# Reading a nanobody interface on an Imm35 immunity protein, one mutant at a time

The target is an immunity protein 35 from a polymorphic toxin system of Spongiactinospora, possibly one domain of a longer protein. Immunity proteins generally protect bacteria from toxins made by themselves or their kin. The binder is a nanobody (VHH). Nothing here was measured at the bench: both the complexes and the verdicts on binding come from computed structures and how convincing their interfaces looked.

Target sequence: MSARHVEGTEATMITDAEIHLEKLATELELRGFAVRLRVKEGWSPSLSVTNPKAPVLAEHILVMADAEGQVAFYFPWPMRIAPVTELITAADSVERVLAETGRPPRAVPAAH

Starting nanobody: EVQLVESGGGLVQAGGSLRLSCVASGITISDRLLAWYRQPPGNERDWVATIVGDLTFYADSVKGRFTVSRDNAKNTLYLQMNSLEPEDTATYYCWDFTNNIWGQGTLVTVSS

Numbering is sequential along each chain as shown, not an antibody scheme.

The modelled site is largely greasy. Target strand residues H60, M64 and Y74 sit beside loops carrying P76, W77, P78, V108 and P109, with W43 and the positively charged R38 toward one edge. On the starting binder, framework residues Y37, R45, W47 and W102 covered much of the proline-rich loop surface. CDR1 supplied L33, CDR2 supplied T50, D54, L55 and F57, and CDR3 supplied W95, F97 and N100. Each mutant below is compared with the baseline, meaning the best design at that point.

## 1. D54->L with L55->V

If D54->L and L55->V were introduced together, the predicted verdict for binding was no change, so the baseline stayed. Both positions are in CDR2. D54 had paired its negative charge with target R38 and rested on W43, while L55 leaned on R38. Afterwards L54 and V55 both sat against W43 and the charge pair was gone. My inference is that greasy contact with the tryptophan made up for the lost salt bridge.

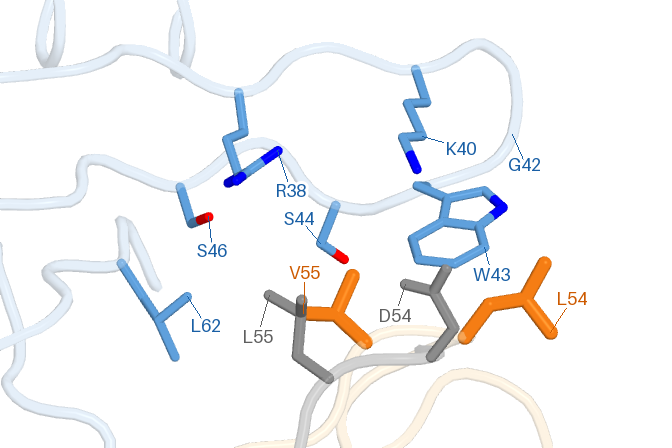
D54->L and L55->V in CDR2, with the old side chains in gray, the new ones in orange and target residues including R38, W43 and S44 in blue. Here and below, any dashes link polar atoms that lie close in one sampled model; some don't hold up in repeat predictions, and the text doesn't count them.

## 2. F97->L with I101->Y

Curator note: with F97->L and I101->Y in place, the binder was predicted to bind the target plausibly worse, and the baseline stayed. Both are CDR3 positions. F97 had sat against target M64 and Y74; L97 held no steady contact. Neither I101 nor its tyrosine replacement touched the target reliably. Framework residue W102 also lost P109 and A111, and Y37 lost P109. Leucine is smaller than phenylalanine and has no aromatic ring, which may have cost contact, but this pair alone can't assign the blame.

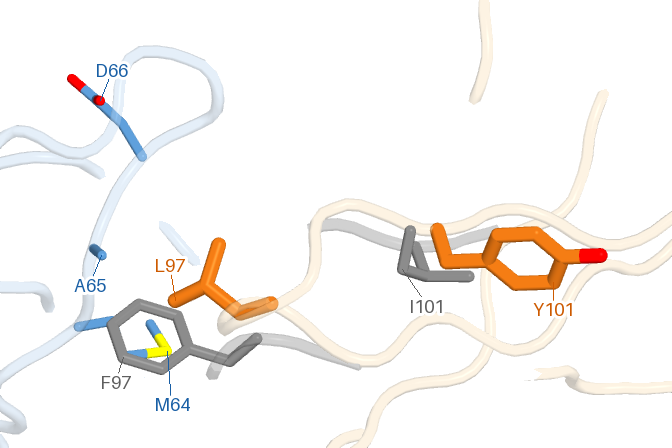
F97->L and I101->Y, with the old binder laid onto the new pose and target residues M64, A65 and D66 drawn.

## 3. T50->V

In the event of T50->V, predicted affinity for the target would probably decrease, so the baseline stayed. T50 lies in CDR2, where its side chain hydrogen-bonded to the backbone of target P76. The position of V50 was not modelled with confidence, so its new contacts can't be read. Still, valine is about the same size as threonine but has no hydroxyl, so the likely cost was that hydrogen bond.

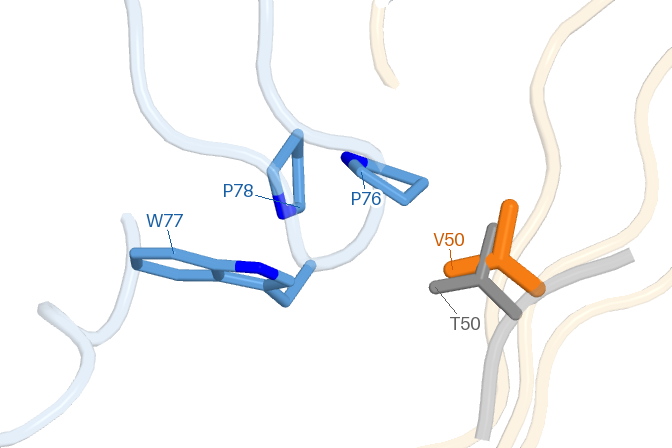
T50->V beside target residues P76, W77 and P78.

## 4. T50->I with N100->T

Introducing T50->I and N100->T was predicted to lower binding to the target by a large margin; the baseline stayed. T50 again gave up its bond to the P76 backbone. In CDR3, the side chain of N100 had hydrogen-bonded to the backbone of target A110. Neither replacement had a trustworthy modelled position. Isoleucine can't make a side-chain hydrogen bond, which fits the previous mutant, but the share owed to N100->T is unknown.

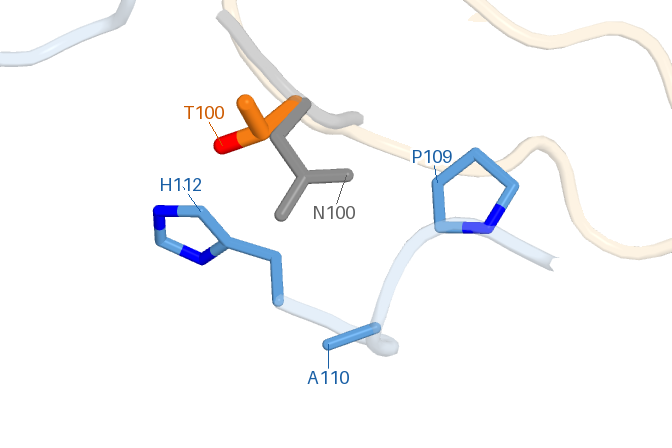
N100->T, with the variant laid onto the earlier design's pose, near target residues P109, A110 and H112.

## 5. D54->T with L55->F

Here's my read on D54->T with L55->F: probably no real difference in predicted affinity, and the baseline stayed. In CDR2, T54 kept contact with target W43 but lost the salt bridge to R38. F55 spread over R38, K40, P45 and S46, where L55 had met only R38. D31 in CDR1 also picked up W43. The larger aromatic ring covered more surface, perhaps just enough to offset the missing charge pair.

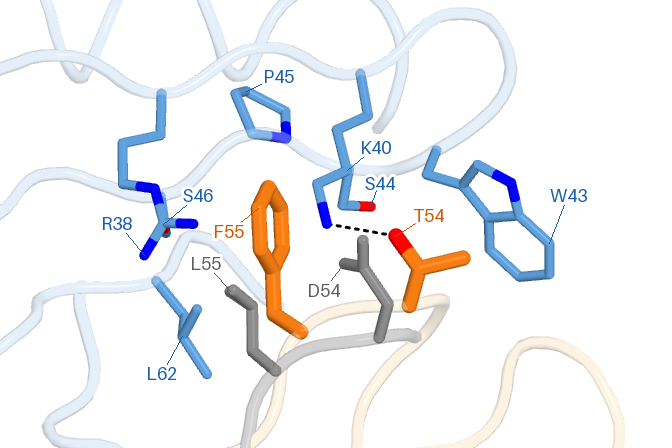
L55->F and D54->T near target residues R38, K40, W43, P45 and S46.

## 6. L33->I with D54->W

It seems that the L33->I, D54->W variant would bind the target less strongly than the baseline, going by the prediction, so the baseline stayed. L33, in CDR1, had sat on target M64; D54, in CDR2, had its salt bridge with R38 and its contact with W43. Both new side chains were placed too uncertainly to interpret. Tryptophan is far bulkier than aspartate and may have fitted poorly, but the two substitutions can't be separated.

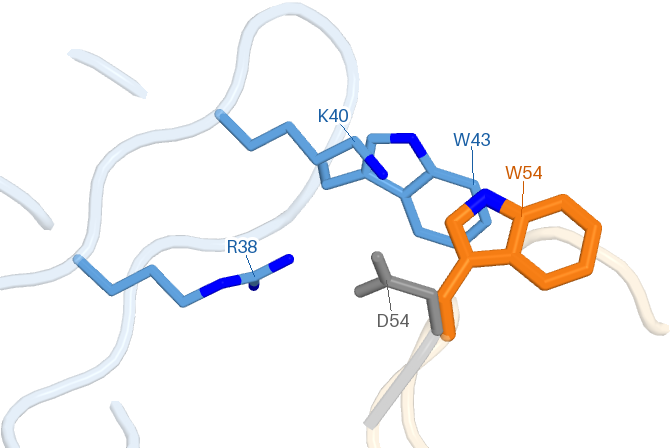
D54->W, with the variant laid onto the earlier design's pose, near target residues R38, K40 and W43.

## 7. W95->F with N100->V

If W95->F and N100->V were introduced, the predicted verdict for binding was impairment, and the baseline stayed. Both are in CDR3. W95 had covered target P78 and P109, while N100 bonded to the A110 backbone. The model was unsure where either replacement went. Valine can't replace the asparagine's side-chain hydrogen bond, a plausible part of the loss, though W95->F may have contributed too.

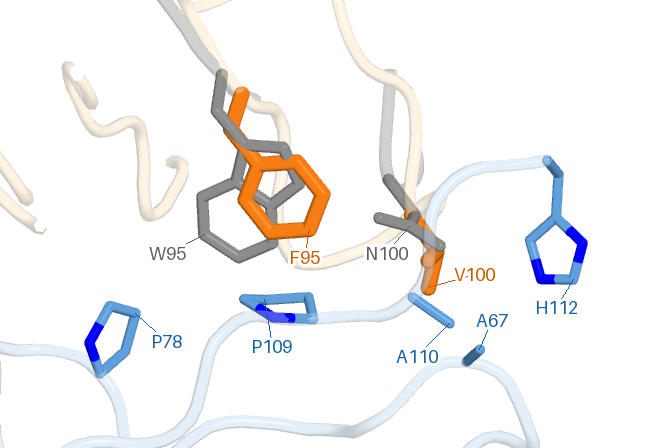
N100->V and W95->F near target residues P78, P109, A110 and H112.

## 8. G53->R

Curator note: with G53->R in place, the binder was predicted to bind the target plausibly the same, so the baseline stayed. G53, in CDR2, had no steady contact. R53 reached target S44 and formed a hydrogen bond. The contacts don't explain why that bought nothing; perhaps one polar contact from a long, flexible side chain was worth little.

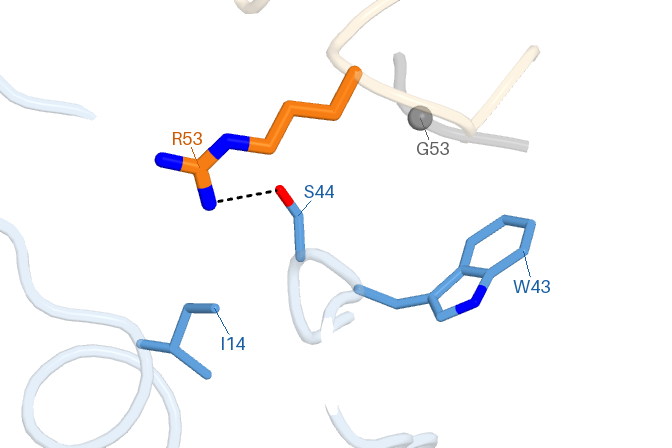
G53->R near target residues I14, W43 and S44.

## 9. D31->N with N100->H

In the event of D31->N with N100->H, predicted affinity for the target would probably increase, and this mutant became the new baseline. In CDR1, D31 had no steady contact, and N31 came only marginally near target E10. In CDR3, H100 gave up the asparagine's bond to the A110 backbone for a marginal approach to H112. On contacts alone this looks like a loss. Removing a negative charge near acidic E10 may have helped, but the contacts don't settle it, and neither substitution can claim the gain.

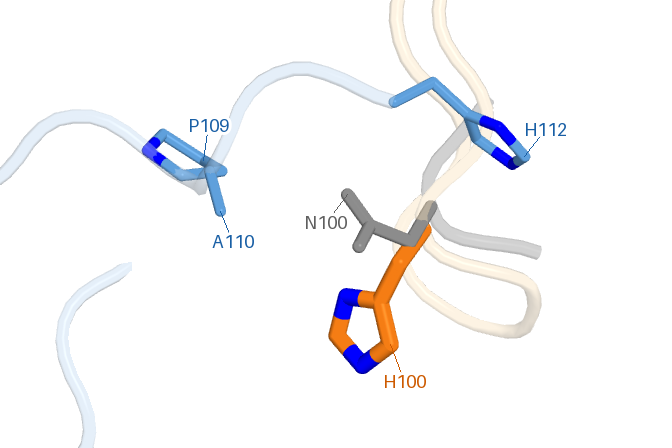
N100->H near target residues P109, A110 and H112.

## 10. V52->F with W95->L

Introducing V52->F and W95->L was predicted to raise binding to the target, and the pair was carried into the baseline. In CDR2, V52 had touched only target L62; F52 covered S44, L62 and M64. In CDR3, L95 kept P109 but dropped P78, which Y37 then contacted while losing its bond to the W77 backbone. F97 gained P109. The larger aromatic at 52 suits this greasy strand surface and probably helped, though the gain belongs to the pair.

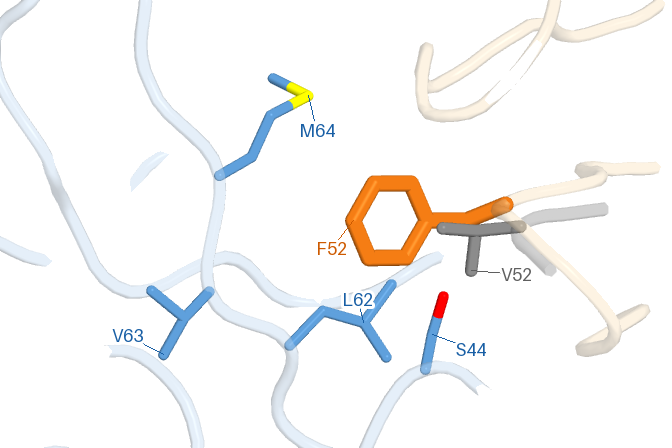
V52->F near target residues S44, L62, V63 and M64.

## 11. L55->F

Here's my read on L55->F, now tried alone: probably a loss in predicted affinity, so the baseline stayed. L55 had touched target R38; F55 added P45 and S46. N31 gained W43, and Y37 regained its bond to the W77 backbone and reached V108 but left P78. D54 lost its salt bridge with R38. More contact came with a worse prediction, and these contacts don't clearly say why.

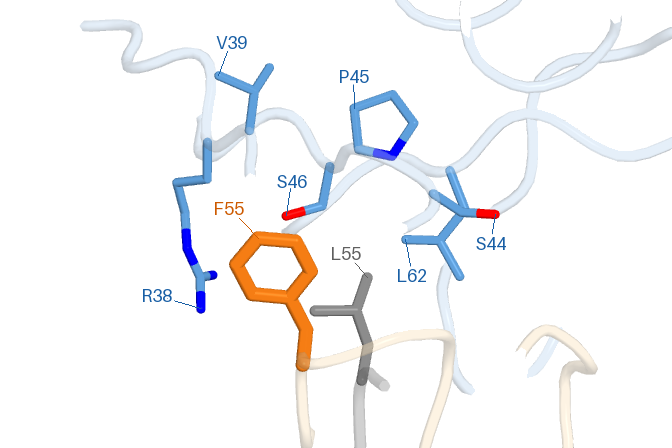
L55->F near target residues R38, P45 and S46.

## 12. L95->P

It seems that the L95->P variant would bind the target less strongly than the baseline, as modelled, and the baseline stayed. L95, in CDR3, had sat on target P109; P95 held no steady contact. Nearby F97 also lost M64 and Y74. Proline is smaller than leucine and more rigid, so it may have both left a gap and disturbed the loop.

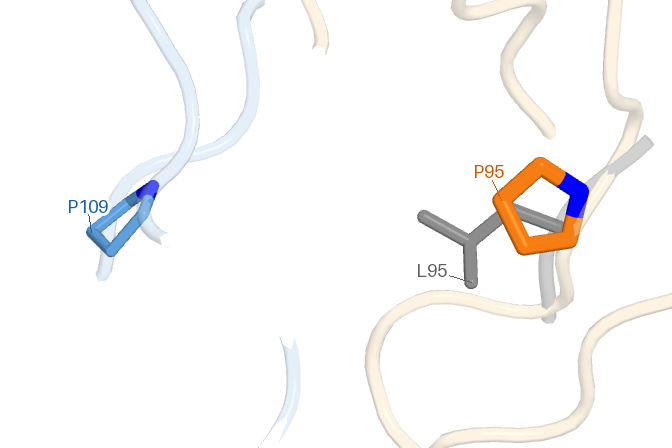
L95->P beside target residue P109.

## 13. G53->D

If G53->D was introduced, the predicted verdict for binding was improvement, and it became the new baseline. G53, in CDR2, had only grazed target S44; D53 hydrogen-bonded to it and packed against it. Y37 regained the W77 backbone bond and touched W77 and V108, though it left P78. D54 lost its salt bridge with R38, and W102 lost a bond to the P109 backbone. A short, polar aspartate plausibly suits the serine, whereas the longer arginine had earned nothing in an earlier baseline.

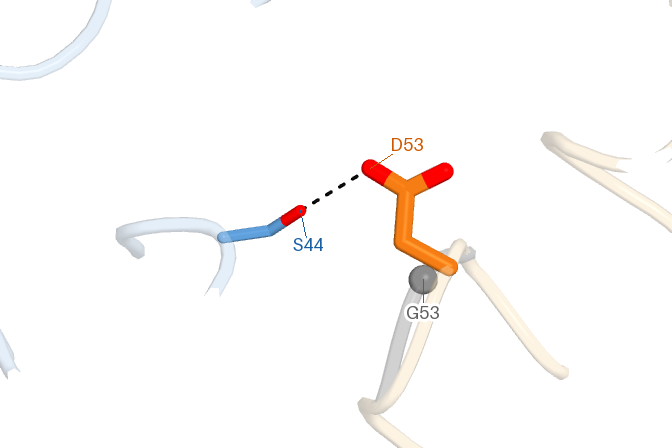
G53->D beside target residue S44.

## 14. R32->N with L55->E

Curator note: with R32->N and L55->E in place, the binder was predicted to bind the target plausibly the same, so the baseline stayed. R32, in CDR1, had only skirted M13, S44, V63 and M64; N32 made no steady contact. In CDR2, L55 had rested on S44, while E55 formed a salt bridge with R38 and a hydrogen bond to S46. D54 regained its R38 salt bridge, and D53 added W43 and the S44 backbone. The new charge pairs are sensible chemistry but brought no predicted gain, perhaps because burying charge has its own cost.

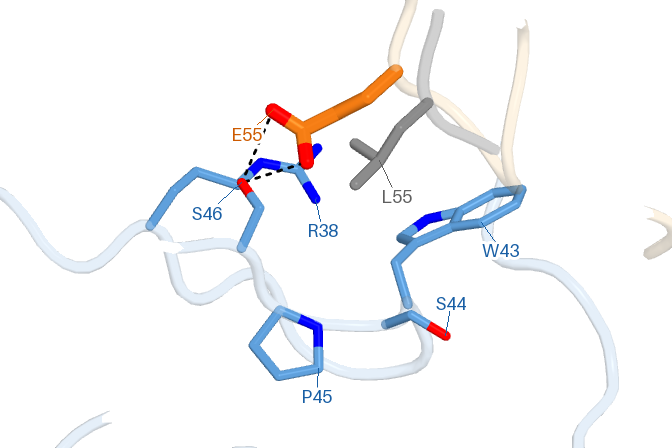
L55->E, from the mutant that also carried R32->N, near target residues R38, W43, S44 and S46.

## 15. L55->E with I101->V

In the event of L55->E with I101->V, predicted affinity for the target would probably stay put, as did the baseline. E55 made the same new contacts with R38 and S46, and D53 and D54 shifted as in the previous mutant. In CDR3, V101 grazed A111 and H112 just as I101 had, unsurprising for two greasy side chains of similar size. Again, added charge pairing at R38 didn't translate into a gain.

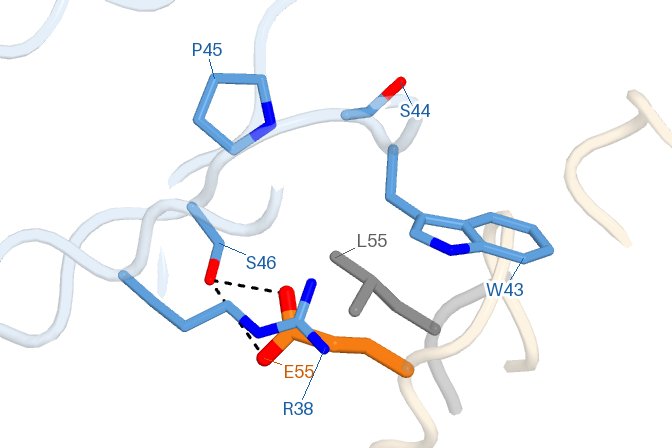
L55->E, from the mutant that also carried I101->V, near target residues R38, W43, S44 and S46.

## 16. F97->L

Introducing F97->L on its own was predicted to lower binding to the target, so the baseline stayed. F97 had touched M64, Y74, P78 and P109, and L97 still met all four. N31 gained a hydrogen bond to E10, but Y37 left W77, and W102 lost its backbone-to-backbone bond with H112. The smaller, non-aromatic leucine probably filled this greasy pocket less well, even with the same neighbours.

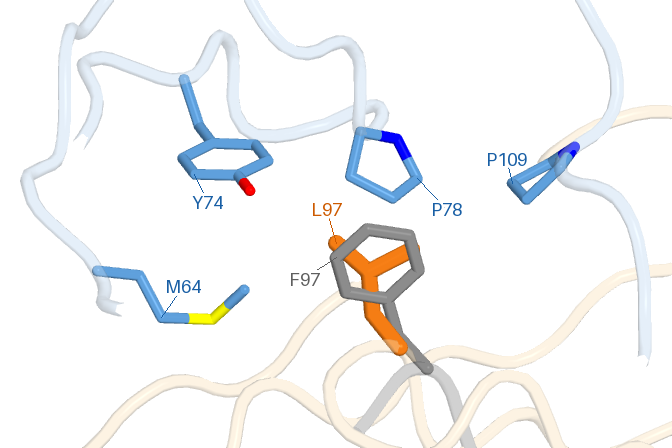
F97->L near target residues M64, Y74, P78 and P109.

## The final design

The best design was the G53->D mutant, which also carried D31->N, V52->F, W95->L and N100->H. It was predicted to bind far better than the starting nanobody, with a confidently modelled interface.

Final nanobody: EVQLVESGGGLVQAGGSLRLSCVASGITISNRLLAWYRQPPGNERDWVATIFDDLTFYADSVKGRFTVSRDNAKNTLYLQMNSLEPEDTATYYCLDFTNHIWGQGTLVTVSS

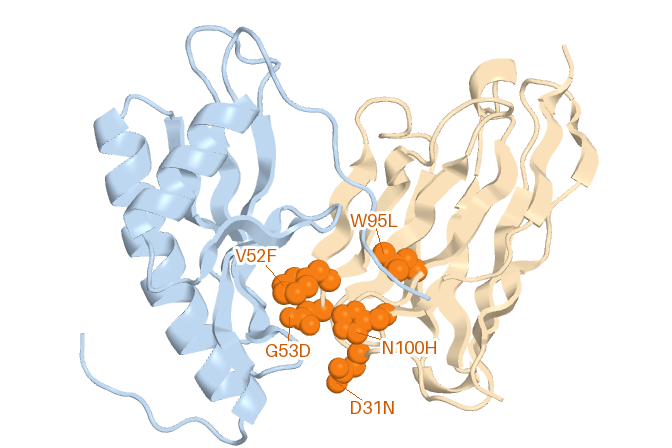
The whole final complex, with the target in pale blue, the binder in pale orange and the side chains that differ from the start as orange spheres.

## What this target wants from a binder

The predictions favor a greasy, aromatic core. Position 97 wants phenylalanine: leucine lost ground both alone and in a pair. Position 52 appears to want a large aromatic over L62 and M64, though that gain arrived together with W95->L. At 95, leucine against P109 worked in the best design and proline did not.

Polar groups paid off in specific spots. Position 50 wants threonine, whose side chain bonds to the P76 backbone; avoid valine there, and probably isoleucine. Position 53 favors a short acid facing S44 over a bare glycine, while arginine gave no benefit when tried. Histidine at 100 belonged to a winning pair, and threonine and valine to losing ones, so that preference is tentative.

Don't chase R38 for its own sake. Losing its salt bridge was tolerated, and adding charge pairs through E55 gained nothing. Avoid phenylalanine at 55 in the later background, and be wary of tryptophan at 54, which was tested only alongside L33->I. Y37, R45, W47, F57 and W102 also line the modelled interface, but they were never varied, so keeping them is a cautious choice, not a tested rule.